The target was a DUF3990 domain-containing protein from an uncultured Fibrobacter species.

Target sequence: MGERSLILYHGTDSKILTPDLTKCNAYRDFGRAFYLSYNKGLARNWAEKKNRTQAKVNGYGLVLNNVEDGCLKIKRFKADEKWAKFVYENRTKEGYVRPDYDIVIGPIADNTLQDWFNKLDEEGLSFSAIAPKIRYEKFKDNQFAFCSSRAIKLLKWVACQ

Starting minibinder sequence: MKVMQIGPNKLLVTVDGQGNYIELASGKLEPETVKLVFKVVLDKEDAKEALKEFKKLMKRLSQ

Structure prediction before any mutation:
């Protein structure tokens, strides 16, 4: 009997049967987390940028049975000022303490975001003004940041390519 | 909002220009399973709307 699960992808240079949050970078869009995507092509693109000859795309089934708001804290963003502010805080504020989310789902920020954050700091732009500018337009998919060990436990490795 | 079936176990749900390329690794595309998926990946109001659109889609495809 199979569980009901949603497939998500992680692109890197190795097979990762068990994600390890201690190996994840702290200054990412949604902070230290294991990042997954609906989009296999996006995952491969990132894997190839990391290591063209060793690129791997890991697939995971996210088990739906125990994913209730009451059991896990899931934060969902749209591409708006709240998202832009959250990305800003995670990427730029040393010592920032992210709320205790288990999973964060939301838009991917563009790699030119630092230029816009500099303008925000120097020129007093609002987060609502920069949000459409920092949204990654090449892939308009949401990303999934798995922020806690209990969220990671909902991922079942399926395949690596 | 749009809900499209793009494969036997795949949906594309578009909300405010964001694509959600939902694919089941296990289970079937049926209202109970899809409700669980939408509850996880979409906020409450979008999930309700998406489920309504999914049910309309399934009715059209059964013709």

All structures and binding outcomes below are computational predictions, not measurements.

## Round 1

Q18N+N20E+E23D+K39V was assessed, and the binder was predicted to fall far short of the starting design, the initial baseline. The variant could not be placed reliably. In the baseline, binder Gln18 hydrogen-bonded to target Arg135, Asn142 and the Lys140 backbone, and binder Asn20 to target Tyr38 and Asn142. Shortening one amide and replacing the other with an acid may have disrupted this network, although neither change was isolated.

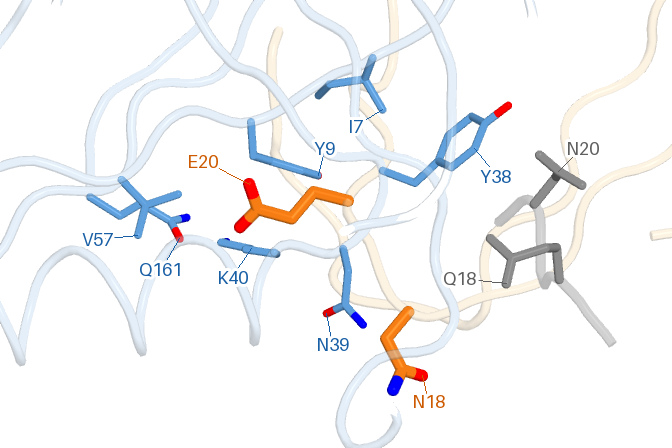
N20E and Q18N are overlaid on the baseline pose with target Tyr9, Tyr38 and Asn39, with old side chains gray, new ones orange and target residues blue. Here and below, any dashes link polar atoms that lie close in one sampled model; the text goes by what most predictions agree on, which may be fewer bonds.

## Round 2

With V15E+Q18N+A25S, engagement with the target was expected to be severely impaired. No dependable complex emerged. Binder position 18 again lost reach, while Ala25, which had packed against target Ser5 and Ile7, acquired a hydroxyl. Binder Val15 had only grazed target Lys78, so a charge there may have mattered more to the binder's own fold.

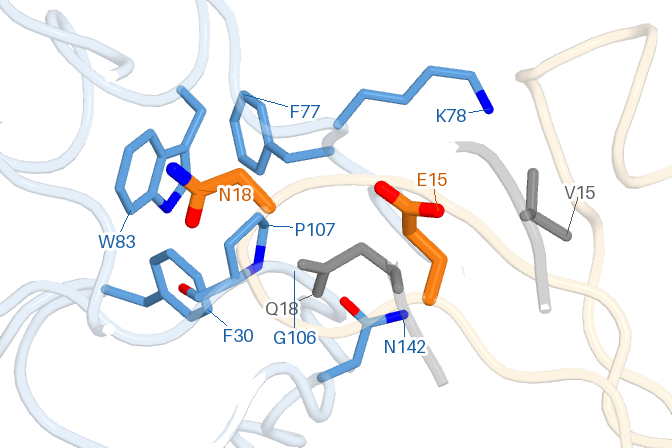
Q18N and V15E are overlaid on the baseline pose with target Lys78, Pro107 and Asn142.

## Round 3

Against the baseline, E23Q+S26G+K39E+R60E lost heavily on predicted binding, and its position on the target was uncertain. Glycine removed the binder Ser26 hydroxyl, which had hydrogen-bonded to target Ser5 and the Glu3 backbone, and probably loosened that loop. The two charge reversals could also have contributed, although binder Arg60 had made no lasting target contact.

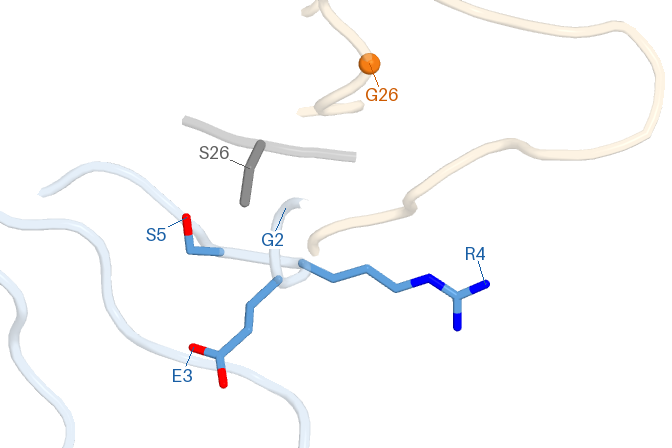
S26G is overlaid on the baseline pose with target Glu3, Arg4 and Ser5.

## Round 4

Judged against the baseline, the Q18Y+I22D+V37L+D46Y variant's modelled hold was far looser. No trustworthy pose was obtained. Binder Ile22 had rested against target Leu6 and Tyr38, a largely nonpolar setting likely to disfavor aspartate. Tyrosine also removed the charge with which binder Asp46 had paired with target Lys78.

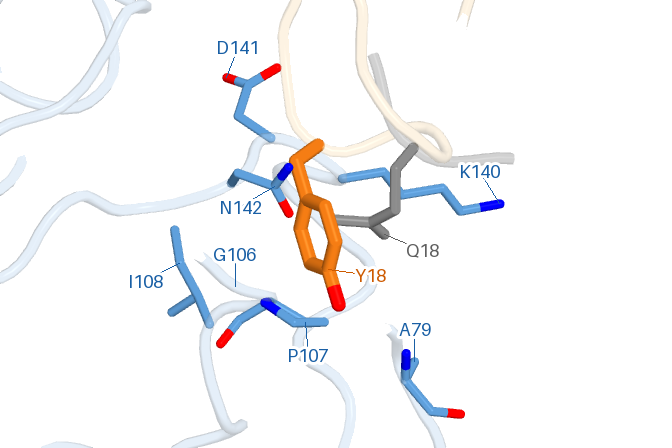
Q18Y is overlaid on the baseline pose with target Pro107, Lys140 and Asn142.

## Round 5

Given I22W+A25Q+V40I, predicted binding dropped below the baseline. Binder Ile40 added packing against target Leu64, but binder Trp22 exchanged target Leu6 for Asn142, and binder Gln25 lost the backbone hydrogen bond to target Ser5. The unchanged binder Gln18 also lost its hydrogen bonds, suggesting that the added bulk had disturbed the seating of the binder's third strand.

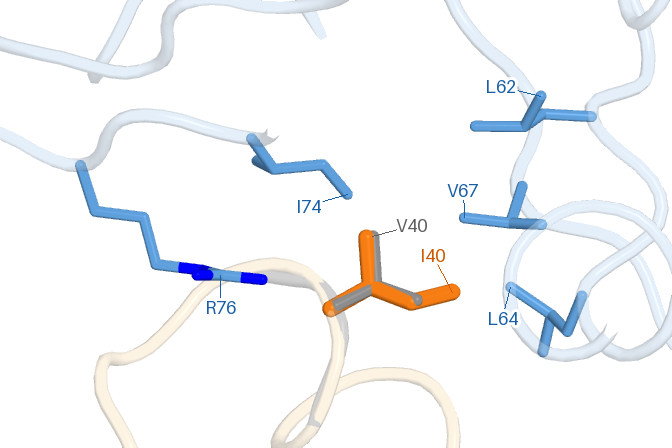
V40I is shown with target Leu64, Val67 and Arg76.

## Round 6

On assessment, Q18I+N20H+Y21M was predicted to outperform the baseline, and all three replacements were carried forward. Binder Ile18 traded hydrogen bonds for packing against target Arg135 and Asp141. Binder His20 kept the hydrogen bond and packing with target Tyr38, while binder Met21 made only glancing contacts.

Elsewhere, binder Glu23 gained a hydrogen bond to target Tyr9 and binder Val37 reached target Leu6, although binder Ser26 lost bonds to the target backbone. The polar network around position 18 was apparently replaceable, but no single replacement could be credited.

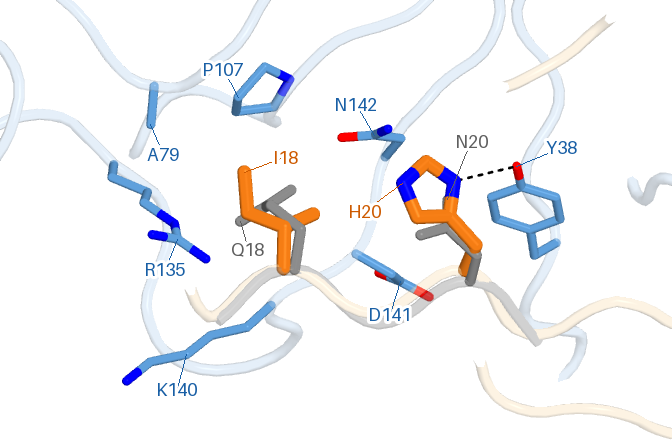
Q18I and N20H are shown with target Tyr38, Arg135, Asp141 and Asn142.

## Round 7

Taking on E23L+A25F+L42A was expected to impair engagement greatly relative to the new baseline. The complex could not be modelled with confidence. Leucine could not reproduce the hydrogen bond from binder Glu23 to target Tyr9, and phenylalanine may have been too large where binder Ala25 lay against target Ser5 and Ile7.

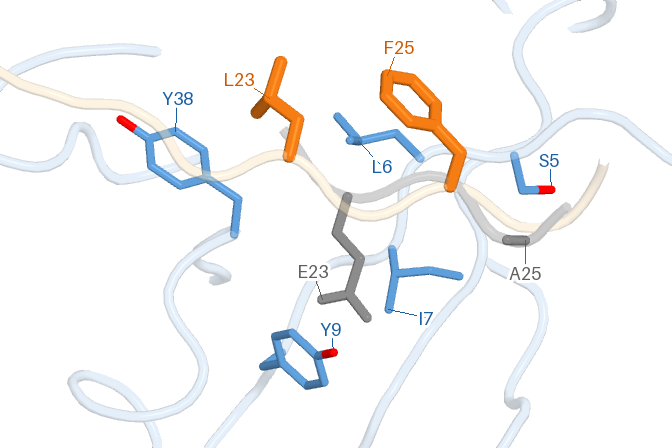
E23L and A25F are shown with target Ser5, Ile7 and Tyr9.

## Round 8

Against the baseline, V15Q+L36Y+L42Y lost by a wide margin on computed binding. Binder Tyr36 retained target Leu64 and also reached Arg4 and Glu68, while the other replaced positions kept their contacts. However, the salt bridge from binder Asp16 to target Lys78 disappeared, as did the backbone bond from binder Gly19 to target Lys140. Broader contact on the helix may have come at the expense of fit elsewhere.

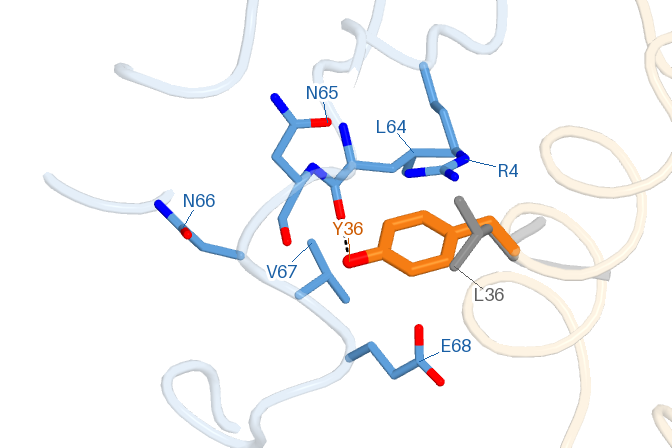
L36Y is shown with target Arg4, Leu64 and Glu68.

## Round 9

The G19W+H20W+M21V variant's predicted hold was neither clearly firmer nor looser than that of the baseline, which was retained. Binder Trp20 gave up the hydrogen bond to target Tyr38 but packed across Tyr38, Ile105, Asn142 and Phe144. The binder Trp19 backbone bonded to both target Tyr38 and Lys140. These gains may have been offset by lost packing of binder Ile18 against target Arg135 and binder Val41 against target Tyr38.

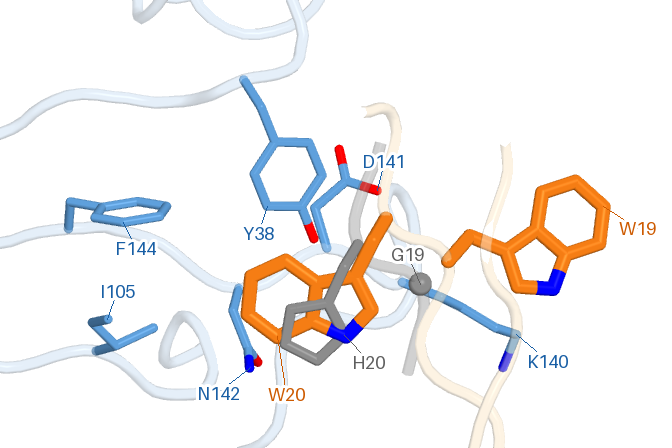
H20W and G19W are shown with target Tyr38, Ile105, Lys140 and Phe144.

## Round 10

With I18Q+H20N+M21I+L36E, computed binding fell steeply from the baseline, and no reliable pose remained. Binder Gln18 and Asn20 had both been accommodated in the starting design, which directed suspicion toward the other replacements. L36E was a plausible cause, since it put a carboxylate where the binder had met the hydrophobic target Leu64.

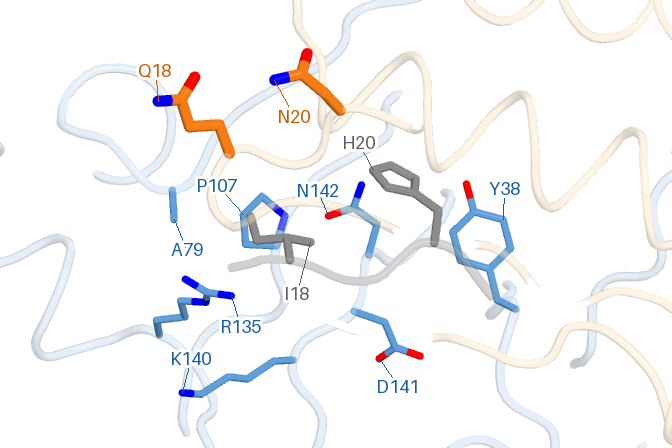
I18Q and H20N are overlaid on the baseline pose with target Tyr38, Arg135 and Asn142.

## Round 11

I18V+E23K+L42A was assessed, and the binder was predicted to underperform the baseline badly. Binder Lys23 kept its contacts with target Ile7 but lost the bond to Tyr9, consistent with lysine's inability to replace glutamate as an acceptor. The smaller binder Val18 moved from target Arg135 and Asp141 to Lys140. The whole pose shifted, and binder Asp16, Gly19 and Val37 lost contacts with target Lys78, Lys140 and Leu6, respectively.

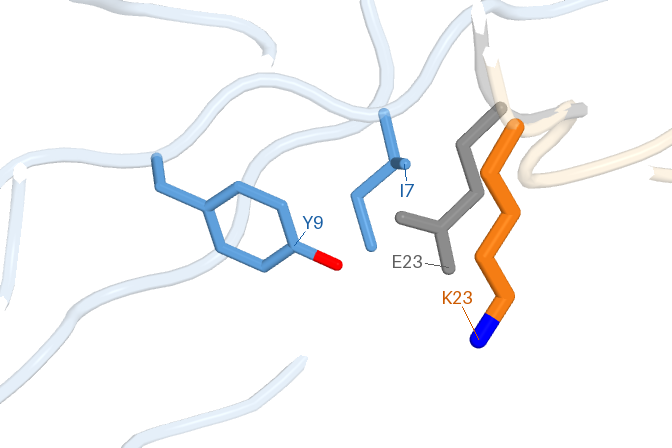
E23K is shown with target Ile7 and Tyr9.

## Round 12

With G19R+H20N+M21Y+V37A, engagement was expected to be enhanced, and this variant became the baseline. The restored binder Tyr21 packed against target Tyr38 and Asn39, which methionine had merely brushed, and binder Asn20 preserved histidine's contacts. The backbone of binder Arg19 bonded to target Tyr38 instead of Lys140. Binder Ala37 largely withdrew from target Leu6 and Leu64, while binder Val40 gained packing against the latter.

Closer association around target Tyr38 may have outweighed the loss of the salt bridges from binder Asp16 and Asp46 to target Lys78, and of binder Ile18 packing against target Arg135. The individual contributions were not separated.

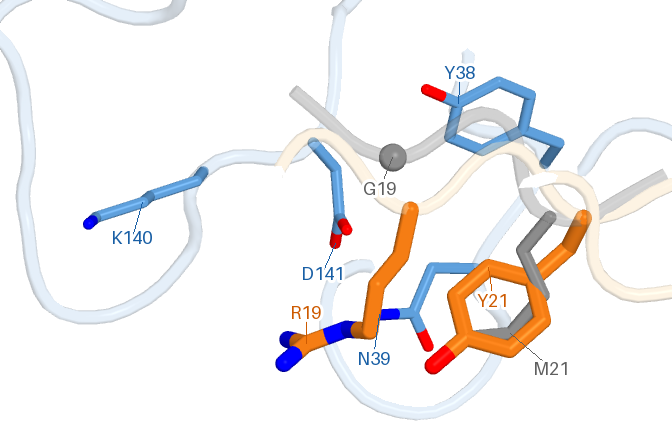
M21Y and G19R are shown with target Tyr38, Asn39 and Lys140.

## Round 13

Against the new baseline, T33R+L36V+L42A+D43S lost heavily on predicted binding, with no convincing placement. Binder Thr33 had packed against target Arg4, so arginine there may have caused charge repulsion. Valine at binder position 36, shorter and less suited to a helix than leucine, may also have struggled to reach target Leu64.

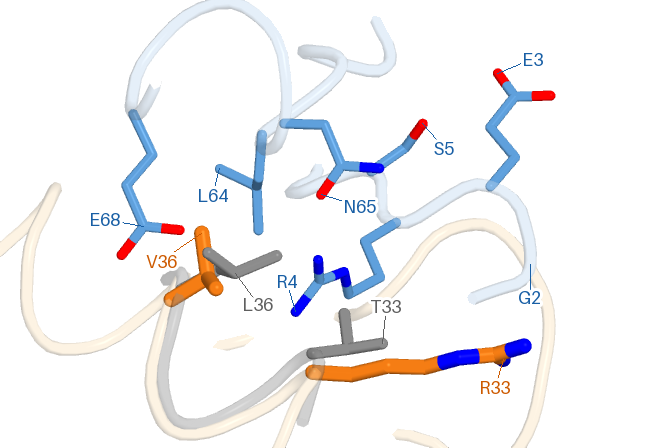
L36V and T33R are shown with target Arg4, Leu64 and Glu68.

## Round 14

Compared with the baseline, the G17A+I22V+L36F+A37G variant's computed hold was much looser, and its pose was unresolved. Of the replaced binder residues, only Leu36 had made substantial contact, with target Leu64, so the contacts explained little. Removing a loop glycine and introducing one into a helix may have destabilized the binder itself.

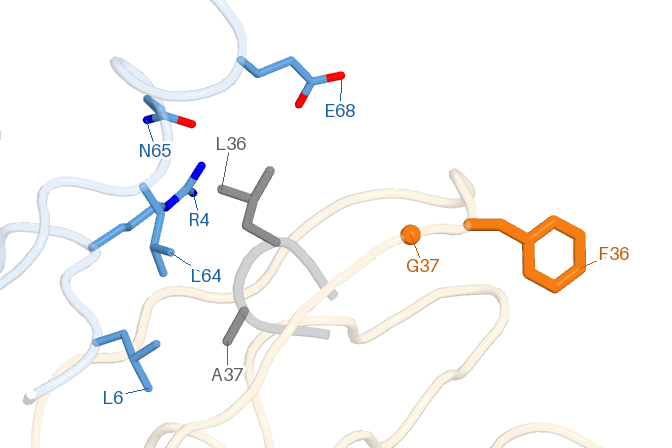
L36F and A37G are overlaid on the baseline pose with target Leu6 and Leu64.

## Round 15

Given E23Q+L24K+E32I+L42F, predicted binding dropped far below the baseline. No credible complex was found. Glutamine may have altered the hydrogen bond from binder position 23 to target Tyr9, although an amide can still form one. The other positions had scarcely met the target, leaving their role unexplained.

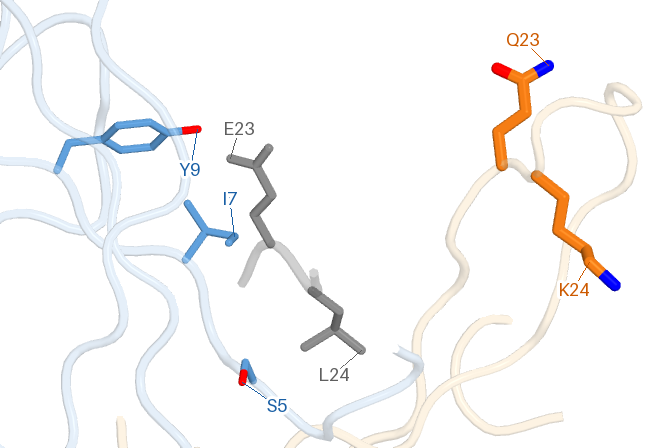
E23Q and L24K are overlaid on the baseline pose with target Ser5, Ile7 and Tyr9.

## Round 16

When N20Q+A25D+L36M+K39M was assessed, the binder was predicted to underperform the baseline. Binder Gln20 added a hydrogen bond to target Asn142, and binder Met36 added packing against target Asn65. However, replacing binder Lys39 removed a salt bridge to target Glu68. Binder Asp25 kept alanine's contacts but placed a charge beside the nonpolar target Ile7. Either change could have outweighed the gains.

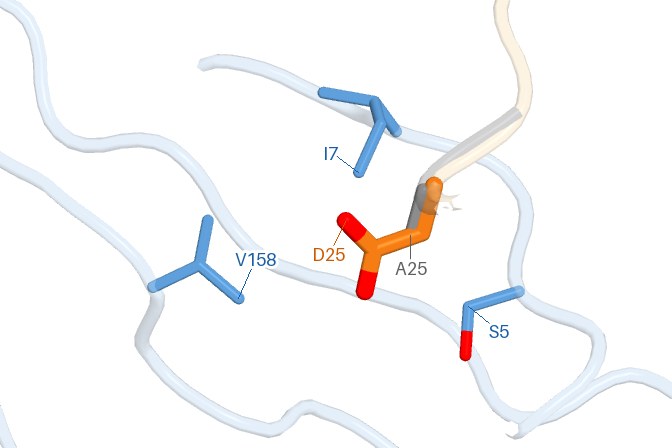
A25D is shown with target Ser5, Ile7 and Val158.

## Final design and target preferences

The best design came from round 12 and was predicted to bind far better than the start, with a confidently modelled interface. Because binder positions 20 and 21 had reverted, its net change was Q18I+G19R+V37A.

Final sequence: MKVMQIGPNKLLVTVDGIRNYIELASGKLEPETVKLAFKVVLDKEDAKEALKEFKKLMKRLSQ

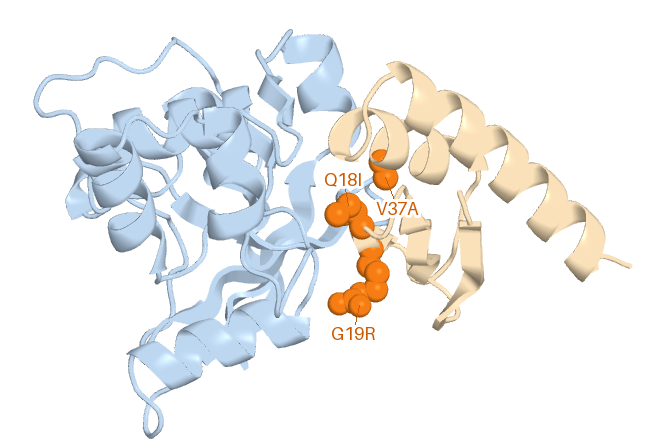
The final complex is shown with the target pale blue, the binder pale orange and the side chains that differ from the start as orange spheres.

The predictions favored a binder strand and loop that paired with the backbone of target Ile7 and Ser5, with glutamate at binder position 23 to reach target Tyr9 and a small alanine at binder position 25. Around target Tyr38, they favored a backbone hydrogen bond from binder position 19, a compact hydrogen-bonding side chain at 20 and an aromatic ring at 21. Positions 19 and 20 also tolerated bulk, and both improved designs carried isoleucine at 18.

On the binder's first helix, the favored arrangement placed nonpolar Leu36, Val40 and Val41 against target Leu64, Val67, Tyr38 and Phe144. Neutral binder Thr33 met target Arg4, binder Lys39 paired with target Glu68, and the binder backbone at 39 and 40 bonded to target Arg76. Salt bridges to target Lys78 appeared dispensable in this setting.

The predictions disfavored variants with acids at binder positions 22, 25 or 36, larger residues at 25 or arginine at 33, and every variant that replaced Glu23, Leu36, Lys39 or Leu42. Because replacements always came in groups, each of these preferences remains an inference.